# Reading an antibody interface with an HPr domain, one mutation at a time

The starting design is an antibody Fv that sits against the helices and neighbouring loops of a bacterial HPr domain-containing protein. Every structure and binding outcome here comes from computation, with no experiment behind it.

Target sequence: MTSKEFVIINPTGFHTRPIRALVDTATDDYPDCEVKIIKGDRSINGKSLIHMLTLGVKYQDKITVEVTGAREVEALDRLGAYLEAIYKE

Starting design: VH: QVQLVQSGAEVKKPGSSVKVSCKASGGDFDGLRASWVRQAPGQGLEYLGWIEQLPPFKKYNEKFKGRVTITADKSTSTAYMELSSLRSEDTAVYYCARSNVYGPGGRGLEYWGQGTMVTVSS VL: DVVMTQSPLSLPVTLGQPASISCRSSQSLSMSDGPIFNYWFQQRPGQSPRRLIYKGSNRDSGVPDRFSGSGSGTDFTLKISRVEAEDVGVYYCMQLEGNPHTFGQGTKLEIK

Predicted structure:
């Protein structure tokens, strides 16, 4: 199991399109991994689009990504990159 | 509906390099994974690797470790595959294929270019 | 590497008759409640490959309904309910779970 905390730097937060891309990457490219997304006291399945959309990830939020599986290090780095990327509106 | 146009056929000497381009029209370039697949004459399909743009990420078939480089240029909507240290067994048609990372079809080679014949002979 | 094994490698079929192509992977392409990482492609003579089936059983837009994919785990099947002249070509199964992504050897469909 590996984890890392990310601070959200997108001024508009983490929106529907990058959320869908993260969820689809976790689901399609890392079927061998479990992915948890943690915001404060909430811990949700990073492969659940509904849970990710309802988490409400905003500018300056602290989000922890926790990955367990055979490719946990690669998956953490790649999924974390979705949180760190700057998206156009 | 995405259209992919590849660069023209090339004849190369052993030991040299080749760089094949694949220009996309249509679709969101940032939302497209570009994959490269080759087919030697009379043979099946062999996967080389892929690149995504946002966030940037790429993955290679380790069989080609150190010889293949996949890049992309957003300003021209073009992906590139470069294969170095060419050998006669690298003679093949090289295909680019793309998929919409946001679409229901997954990341599985939805759109294909016309192919680029690369011939390696001395 | 995940090995994809197709059977048969050559498939002569009479026009209007059904055709069936099997593909077996060396490891499971389906997790217990996850997607199925099996794909099918058609390559007509002199043409680029064309995706027919994604994620085990889903037909791409524009693919005729006589094509169907099925299977799970390690065993997958592409069926053509009624072969037409335009179906001549080579059919490949592919897995998208492991790196590298790998294809079967191909099944050449011919009209006899």
């Amino acid at each position: 199991m590996t984890s890392k905390e990310f601070v959200i730097i997108n001024p508009t937060g983490f929106h529907t399109r990058p959320i869908r891309a993260l969820v689809d990457t976790a689901t399609d490219d890392y079927p061998d991994c479990e992915v948890k997304i943690i915001k404060g006291d909430r811990s949700i399945n990073g492969k659940s689009l509904i849970h990710m959309l309802t988490l409400g990830v905003k500018y300056q939020d602290k989000i922890t990504v926790e990955v367990t599986g055979a490719r946990e290090v690669e998956a953490l780095d790649r999924l974390g990159a979705y949180l760190e990327a700057i998206y156009k509106e | 509906q995405v259209q992919l146009v590849q660069s023209g056929a090339e004849v190369k000497k052993p030991g040299s390099s080749v760089k094949v381009s694949c220009k996309a029209s249509g679709g969101d370039f940032d939302g497209l994974r570009a994959s490269w697949v080759r087919q030697a004459p009379g043979q099946g399909l062999e996967y080389l690797g892929w690149i995504e743009q946002l966030p940037p990420f790429k993955k290679y078939n380790e069989k080609f470790k150190g010889r293949v480089t996949i890049t992309a240029d957003k300003s021209t909507s073009t992906a590139y595959m470069e294969l170095s240290s060419l050998r006669s067994e690298d003679t093949a048609v090289y295909y680019c294929a793309r998929s919409n990372v946001y679409g229901p079809g997954g990341r599985g080679l939805e759109y294909w270019g016309q192919g680029t014949m690369v011939t390696v002979s001395s | 590497d995940v090995v994809m094994t197709q059977s048969p490698l050559s498939l002569p079929v009479t026009l209007g008759q059904p055709a069936s192509i099997s593909c077996r992977s060396s490891q499971s392409l389906s997790m217990s409640d996850g997607p199925i990482f099996n794909y099918w492609f058609q390559q007509r003579p002199g043409q680029s490959p064309r995706r027919l089936i994604y994620k085990g059983s889903n037909r791409d837009s524009g693919v005729p309904d006589r094509f169907s994919g099925s299977g799970s785990g390690t065993d997958f099947t592409l069926k053509i309910s009624r072969v037409e002249a335009e179906d001549v070509g080579v059919y490949y199964c592919m897995q998208l779970e492991g790196n590298p992504h790998t294809f079967g050897q191909g099944t050449k469909l011919e009209i006899k």

Numbering runs sequentially along each chain. Antibody residues are marked VH or VL, and unmarked residues belong to the target.

In CDR-H1, VH D28 forms a salt bridge with R17, and VH R33 with D29. CDR-H2 covers E74, R78, A81, Y82 and Y87, while CDR-H3 lies along the helix from R17 to D29. VL meets T27, D28 and P31. Each round is compared with the reference, meaning the best design so far.

## Round 1: VH P55M

Carrying VH P55M, the antibody is predicted to bind far worse than the reference. The CDR-H2 proline rests against A81 and Y82, whereas the methionine variant cannot be placed reliably. Proline's ring restricts the backbone, so a flexible replacement may cost the loop its shape.

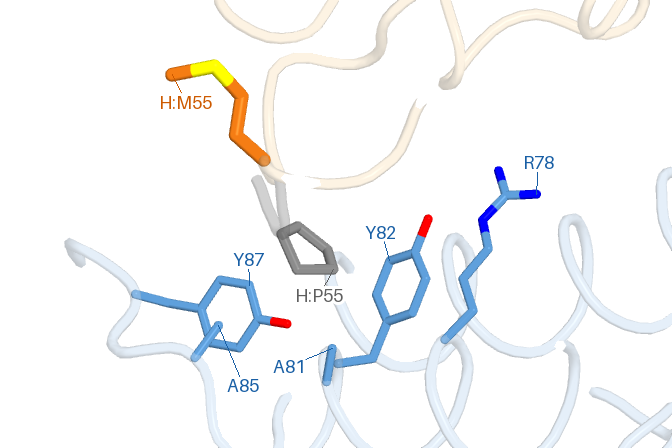
VH P55M is overlaid on the reference pose near R78, A81, Y82, A85 and Y87, with the old side chain gray, the new one orange and target residues blue. Throughout, dashed lines are the polar contacts of just the one model drawn; the text follows the consensus of the predictions, so the two can differ.

## Round 2: VH Y102D

Predicted affinity following VH Y102D turns out much lower. This CDR-H3 tyrosine lies against R17 and A21, and with aspartate no dependable pose emerges. A short, charged side chain probably cannot replace the broad ring covering the helix, even with an arginine nearby.

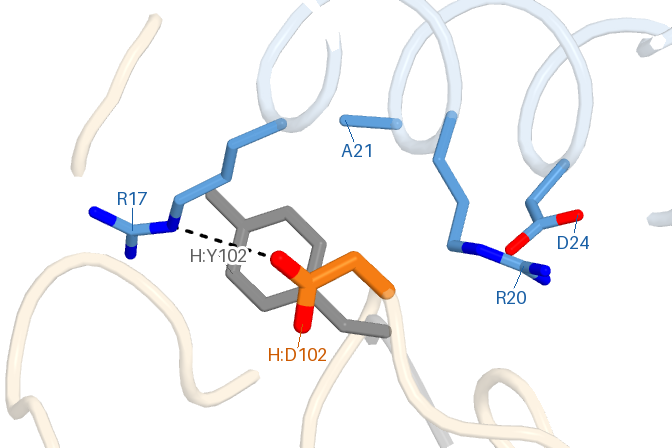
VH Y102D is shown with R17, R20, A21 and D24.

## Round 3: VH P55G

The computed binding outlook for VH P55G is strongly negative. Glycine removes the ring that touches A81 and Y82, and the binding pose becomes uncertain. It also frees the backbone, which fits the idea that this loop benefits from rigidity.

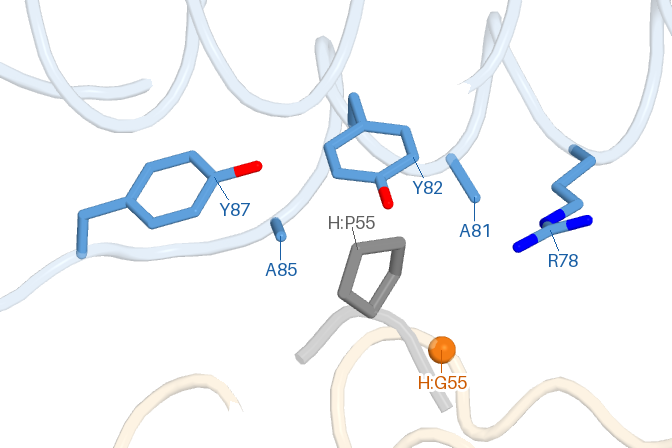
VH P55G is overlaid on the reference pose beside A81, Y82 and their neighbours.

## Round 4: VH R107Y

Think of VH R107Y as a large downgrade to predicted binding. Although close to the positive R78, the CDR-H3 arginine presses against D24 and T25, hydrogen bonds to T25 and forms salt bridges with D28 and D29. The variant has no trustworthy pose, but neutral tyrosine is presumably a poor match for this acidic patch.

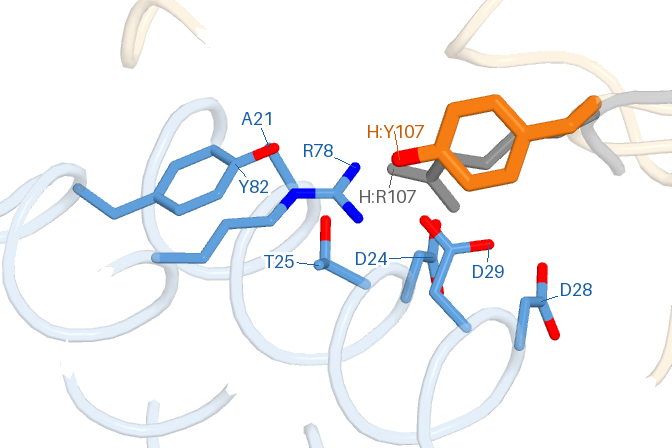
VH R107Y is overlaid on the reference pose near D24, T25, D28, D29 and R78.

## Round 5: VH F57R

With VH F57R, modelled binding is severely impaired relative to the reference. The CDR-H2 phenylalanine leans on E74 and R78, and where arginine would settle is unclear. It could in principle pair with E74, but losing the flat ring and adding positive charge beside R78 may cost more.

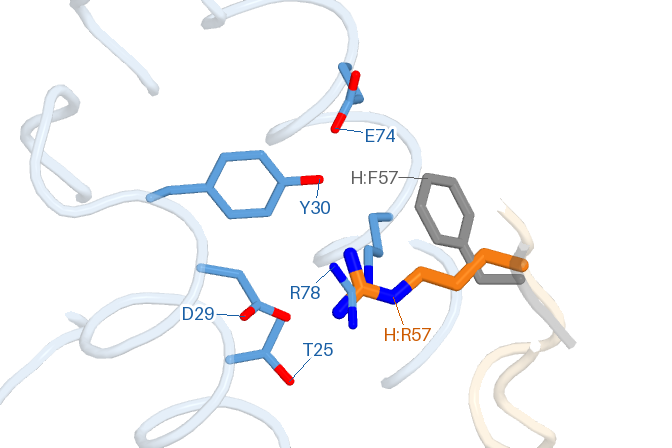
VH F57R is overlaid on the reference pose with E74, R78 and nearby residues.

## Round 6: VH R107T

Computed affinity after VH R107T comes out far lower. Threonine can hydrogen bond, but it lacks the reach and charge that connect arginine to D28 and D29. That is the likely explanation, though there is no reliable pose to confirm it.

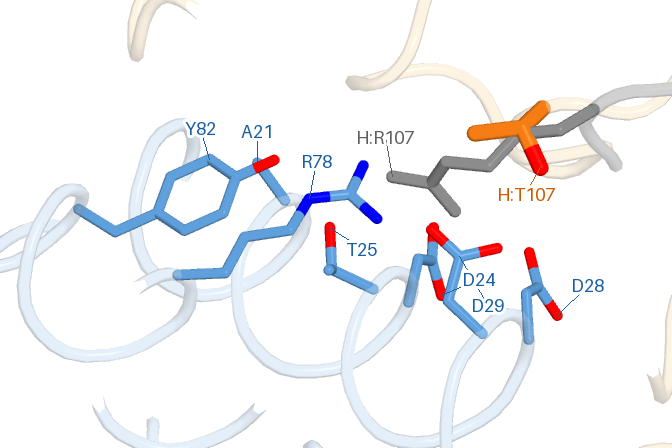
VH R107T appears with D24, T25, D28, D29 and R78.

## Round 7: VH A34I

For VH A34I, the predicted binding outlook is strongly positive, and this variant becomes the reference. Neither alanine nor isoleucine at this CDR-H1 position keeps steady contact with the target, and VH R107 loses its salt bridge to D28. The contacts therefore do not explain the gain. The larger hydrophobic side chain might fill space within VH and support the binding loops.

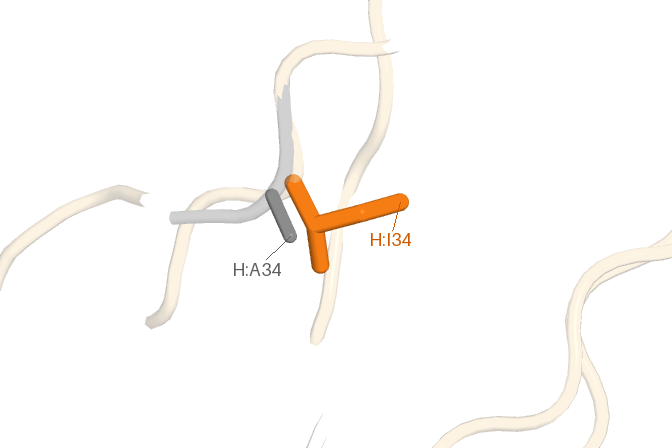
VH A34I is shown with no target residue close enough to draw.

## Round 8: VH G106Y

Consider VH G106Y a downgrade to modelled binding. The CDR-H3 glycine only grazes D28, and tyrosine does no more despite its size. The ring may burden the loop without earning a useful interaction in return.

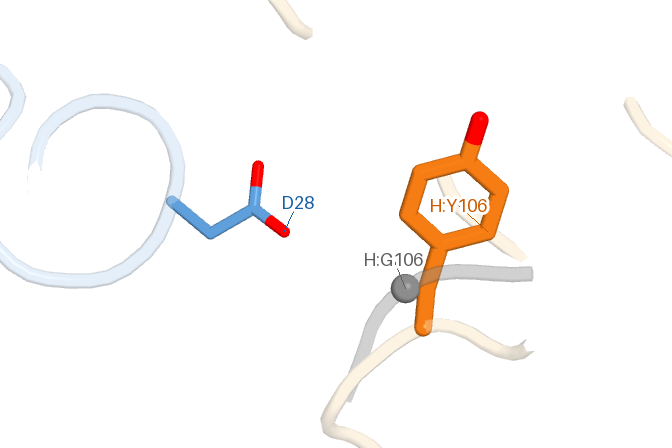
VH G106Y is drawn beside D28.

## Round 9: VH E52L

Carrying VH E52L, the antibody is expected to bind much more weakly than the reference. The CDR-H2 glutamate forms a salt bridge with R78 while sitting near the negative D29. The leucine variant finds no convincing pose, suggesting that the attraction to R78 is worth more than any relief from repulsion.

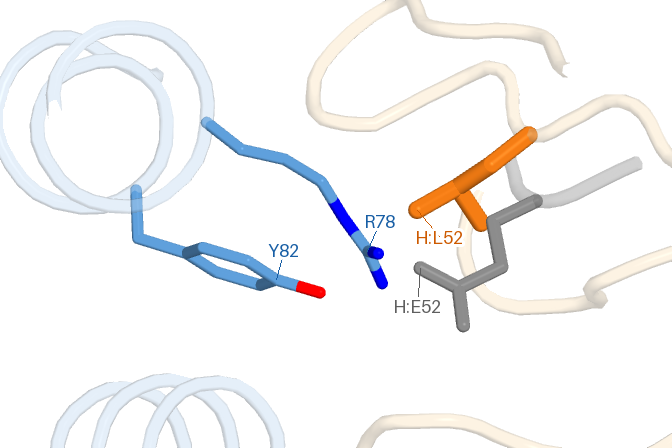
VH E52L is shown with R78 and Y82.

## Round 10: VH R33Y

Predicted affinity following VH R33Y falls sharply. This CDR-H1 arginine mirrors VH E52, pairing with D29 while lying near the like-charged R78. Tyrosine leaves the pose unresolved, plausibly because the target's neighbouring charges each need an opposite partner.

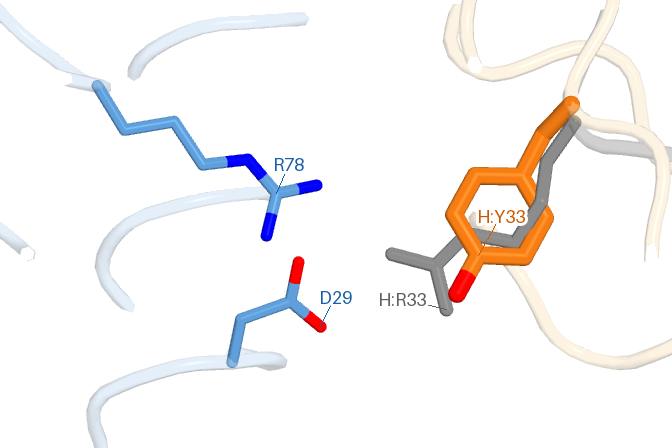
VH R33Y appears with D29 and R78.

## Round 11: VH R107L

The modelled binding outlook for VH R107L is very poor. In the current reference, the arginine touches D24, hydrogen bonds to T25 and pairs with D29. Leucine yields no reliable placement. Aromatic, small polar and aliphatic replacements have all fared badly, which points to a need for arginine's long, charged side chain.

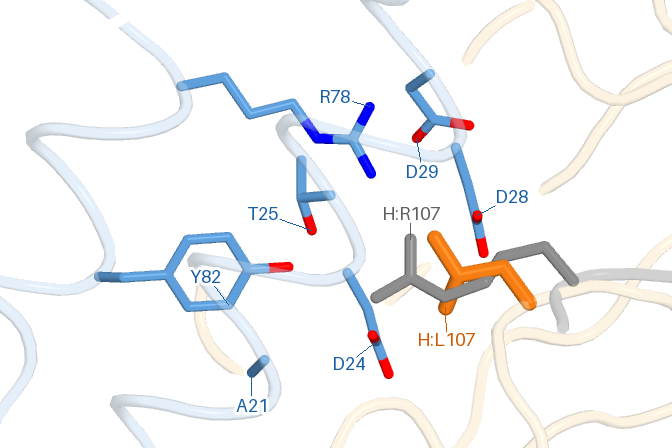
VH R107L is drawn with D24, T25, D28, D29 and R78.

## Round 12: VH L54K

Think of VH L54K as roughly neutral for predicted binding, so the reference keeps its leucine. Lysine preserves this CDR-H2 position's contact with Y87 and adds a hydrogen bond to the I86 backbone. Elsewhere, VH Y102 reaches R20 and the VH G103 backbone hydrogen bonds to D24. The cost of ordering lysine and drawing it out of water may cancel these additions.

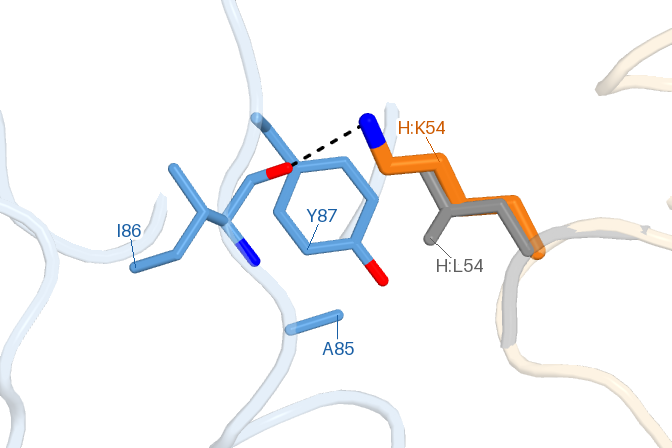
VH L54K is shown beside A85, I86 and Y87.

## Round 13: VH G106H

With VH G106H, computed binding is essentially unchanged from the reference, and the mutation is not kept. Where glycine just brushes D28, histidine rests against D24 and D28 and hydrogen bonds to the latter. VH Y102 gains contact with R20 and D24, and the VH G103 backbone bonds to D24, but VH R107 loses its packing there. Histidine's interactions may just pay for its bulk, as tyrosine's apparently do not.

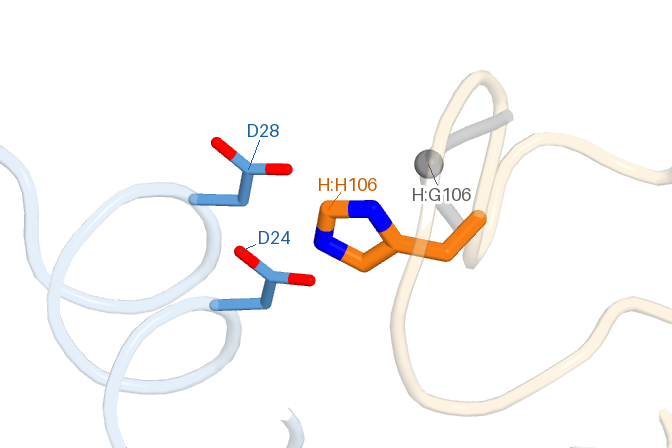
VH G106H appears with D24 and D28.

## Round 14: VL E97F

Predicted affinity following VL E97F turns out higher, and the mutation joins VH A34I in the reference. Both side chains at this CDR-L3 position touch P31. An aromatic ring probably suits proline's nonpolar face better, and the swap removes a negative charge from an acidic neighbourhood. CDR-H3 may contribute too: VH Y102 meets R20, the VH G103 backbone hydrogen bonds to D24, and VH R107 bonds to the D24 backbone.

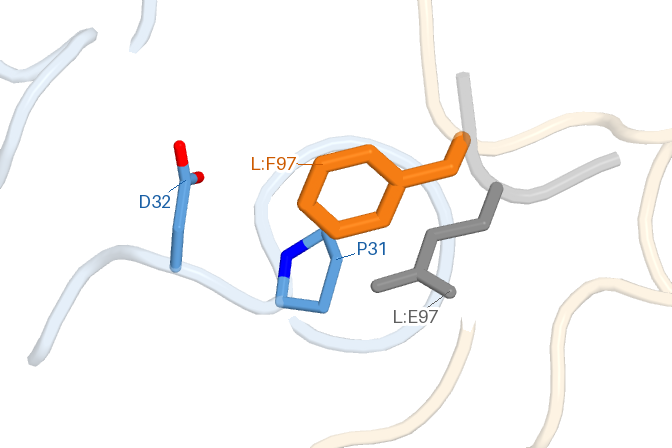
VL E97F is drawn with P31 and D32.

## Round 15: VH P55F

The computed binding outlook for VH P55F is negative. Phenylalanine keeps proline's contact with Y82 and trades A81 for A85 and Y87. The VL F97 backbone gains a hydrogen bond to R71, but packing is lost between VH W50 and R78, VH L54 and Y87, and VL M31 and P31. The large ring seems to find a place at the expense of the wider fit that proline supports.

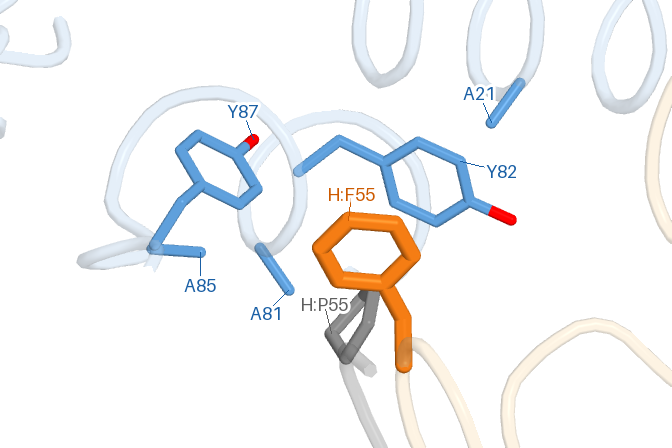
VH P55F is shown with A21, A81, Y82, A85 and Y87.

## Round 16: VH G31D

Count VH G31D as an upgrade to predicted binding, and one that the reference adopts. The CDR-H1 glycine has no lasting contact with the target, while aspartate forms a salt bridge with R17, alongside VH D28. VH Y102 gives up its contact with R17, but the new charge pairing appears to outweigh that loss.

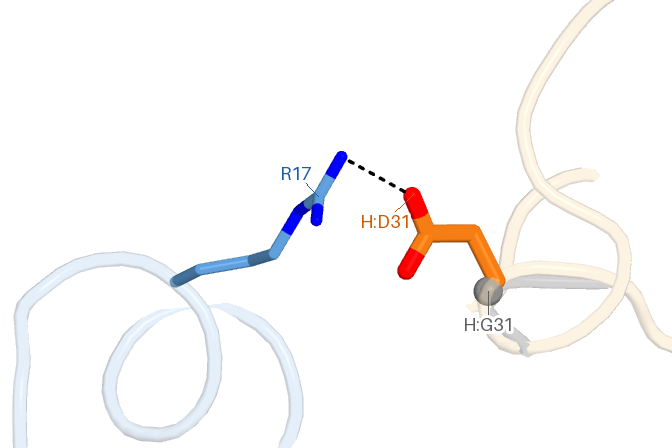
VH G31D is drawn beside R17.

## The resulting design

The best design combines VH A34I, VL E97F and VH G31D. It is predicted to bind far better than the start, and its interface is modelled with confidence.

Final sequence: VH: QVQLVQSGAEVKKPGSSVKVSCKASGGDFDDLRISWVRQAPGQGLEYLGWIEQLPPFKKYNEKFKGRVTITADKSTSTAYMELSSLRSEDTAVYYCARSNVYGPGGRGLEYWGQGTMVTVSS VL: DVVMTQSPLSLPVTLGQPASISCRSSQSLSMSDGPIFNYWFQQRPGQSPRRLIYKGSNRDSGVPDRFSGSGSGTDFTLKISRVEAEDVGVYYCMQLFGNPHTFGQGTKLEIK

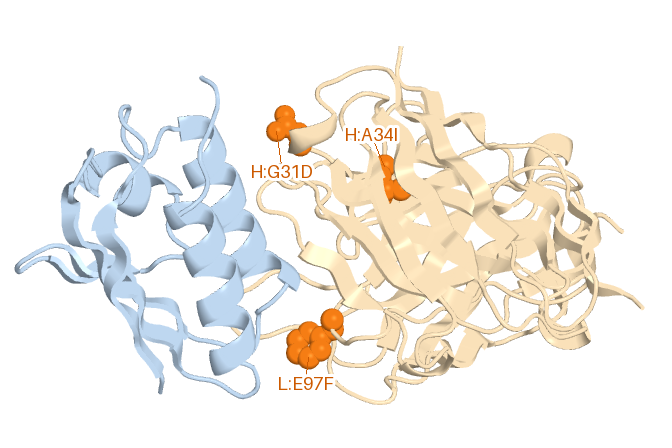
The whole final complex shows the target in pale blue, the antibody in pale orange and the side chains that differ from the start as orange spheres.

## What this target wants from a binder

The predictions favor matched charges. Acidic VH D28 and VH D31 meet R17, VH D30 meets K88, and VH E52 meets R78. Basic VH R33, VH K59 and VL K55 answer D29, E74 and D28, respectively. VH R107 serves the acidic helix, pairing with D28 in the final model and hydrogen bonding to T25 and the D24 backbone.

Around those charges, the models favor rings and nonpolar surfaces: VH W50 and VH F57 on R78, VH Y102 on R20 and D24, VH P55 on A81 and Y82, and VL F37 and VL F97 on P31. Away from direct contact, they prefer isoleucine to alanine at VH position 34.

The predictions argue against neutralizing VH R33, VH E52 or VH R107, swapping VH F57 or VH Y102 for a charged residue, replacing VH P55, or putting tyrosine at VH position 106. Extra hydrogen bonds alone are no guarantee either, since VH L54K and VH G106H both add them and leave predicted binding about where it was.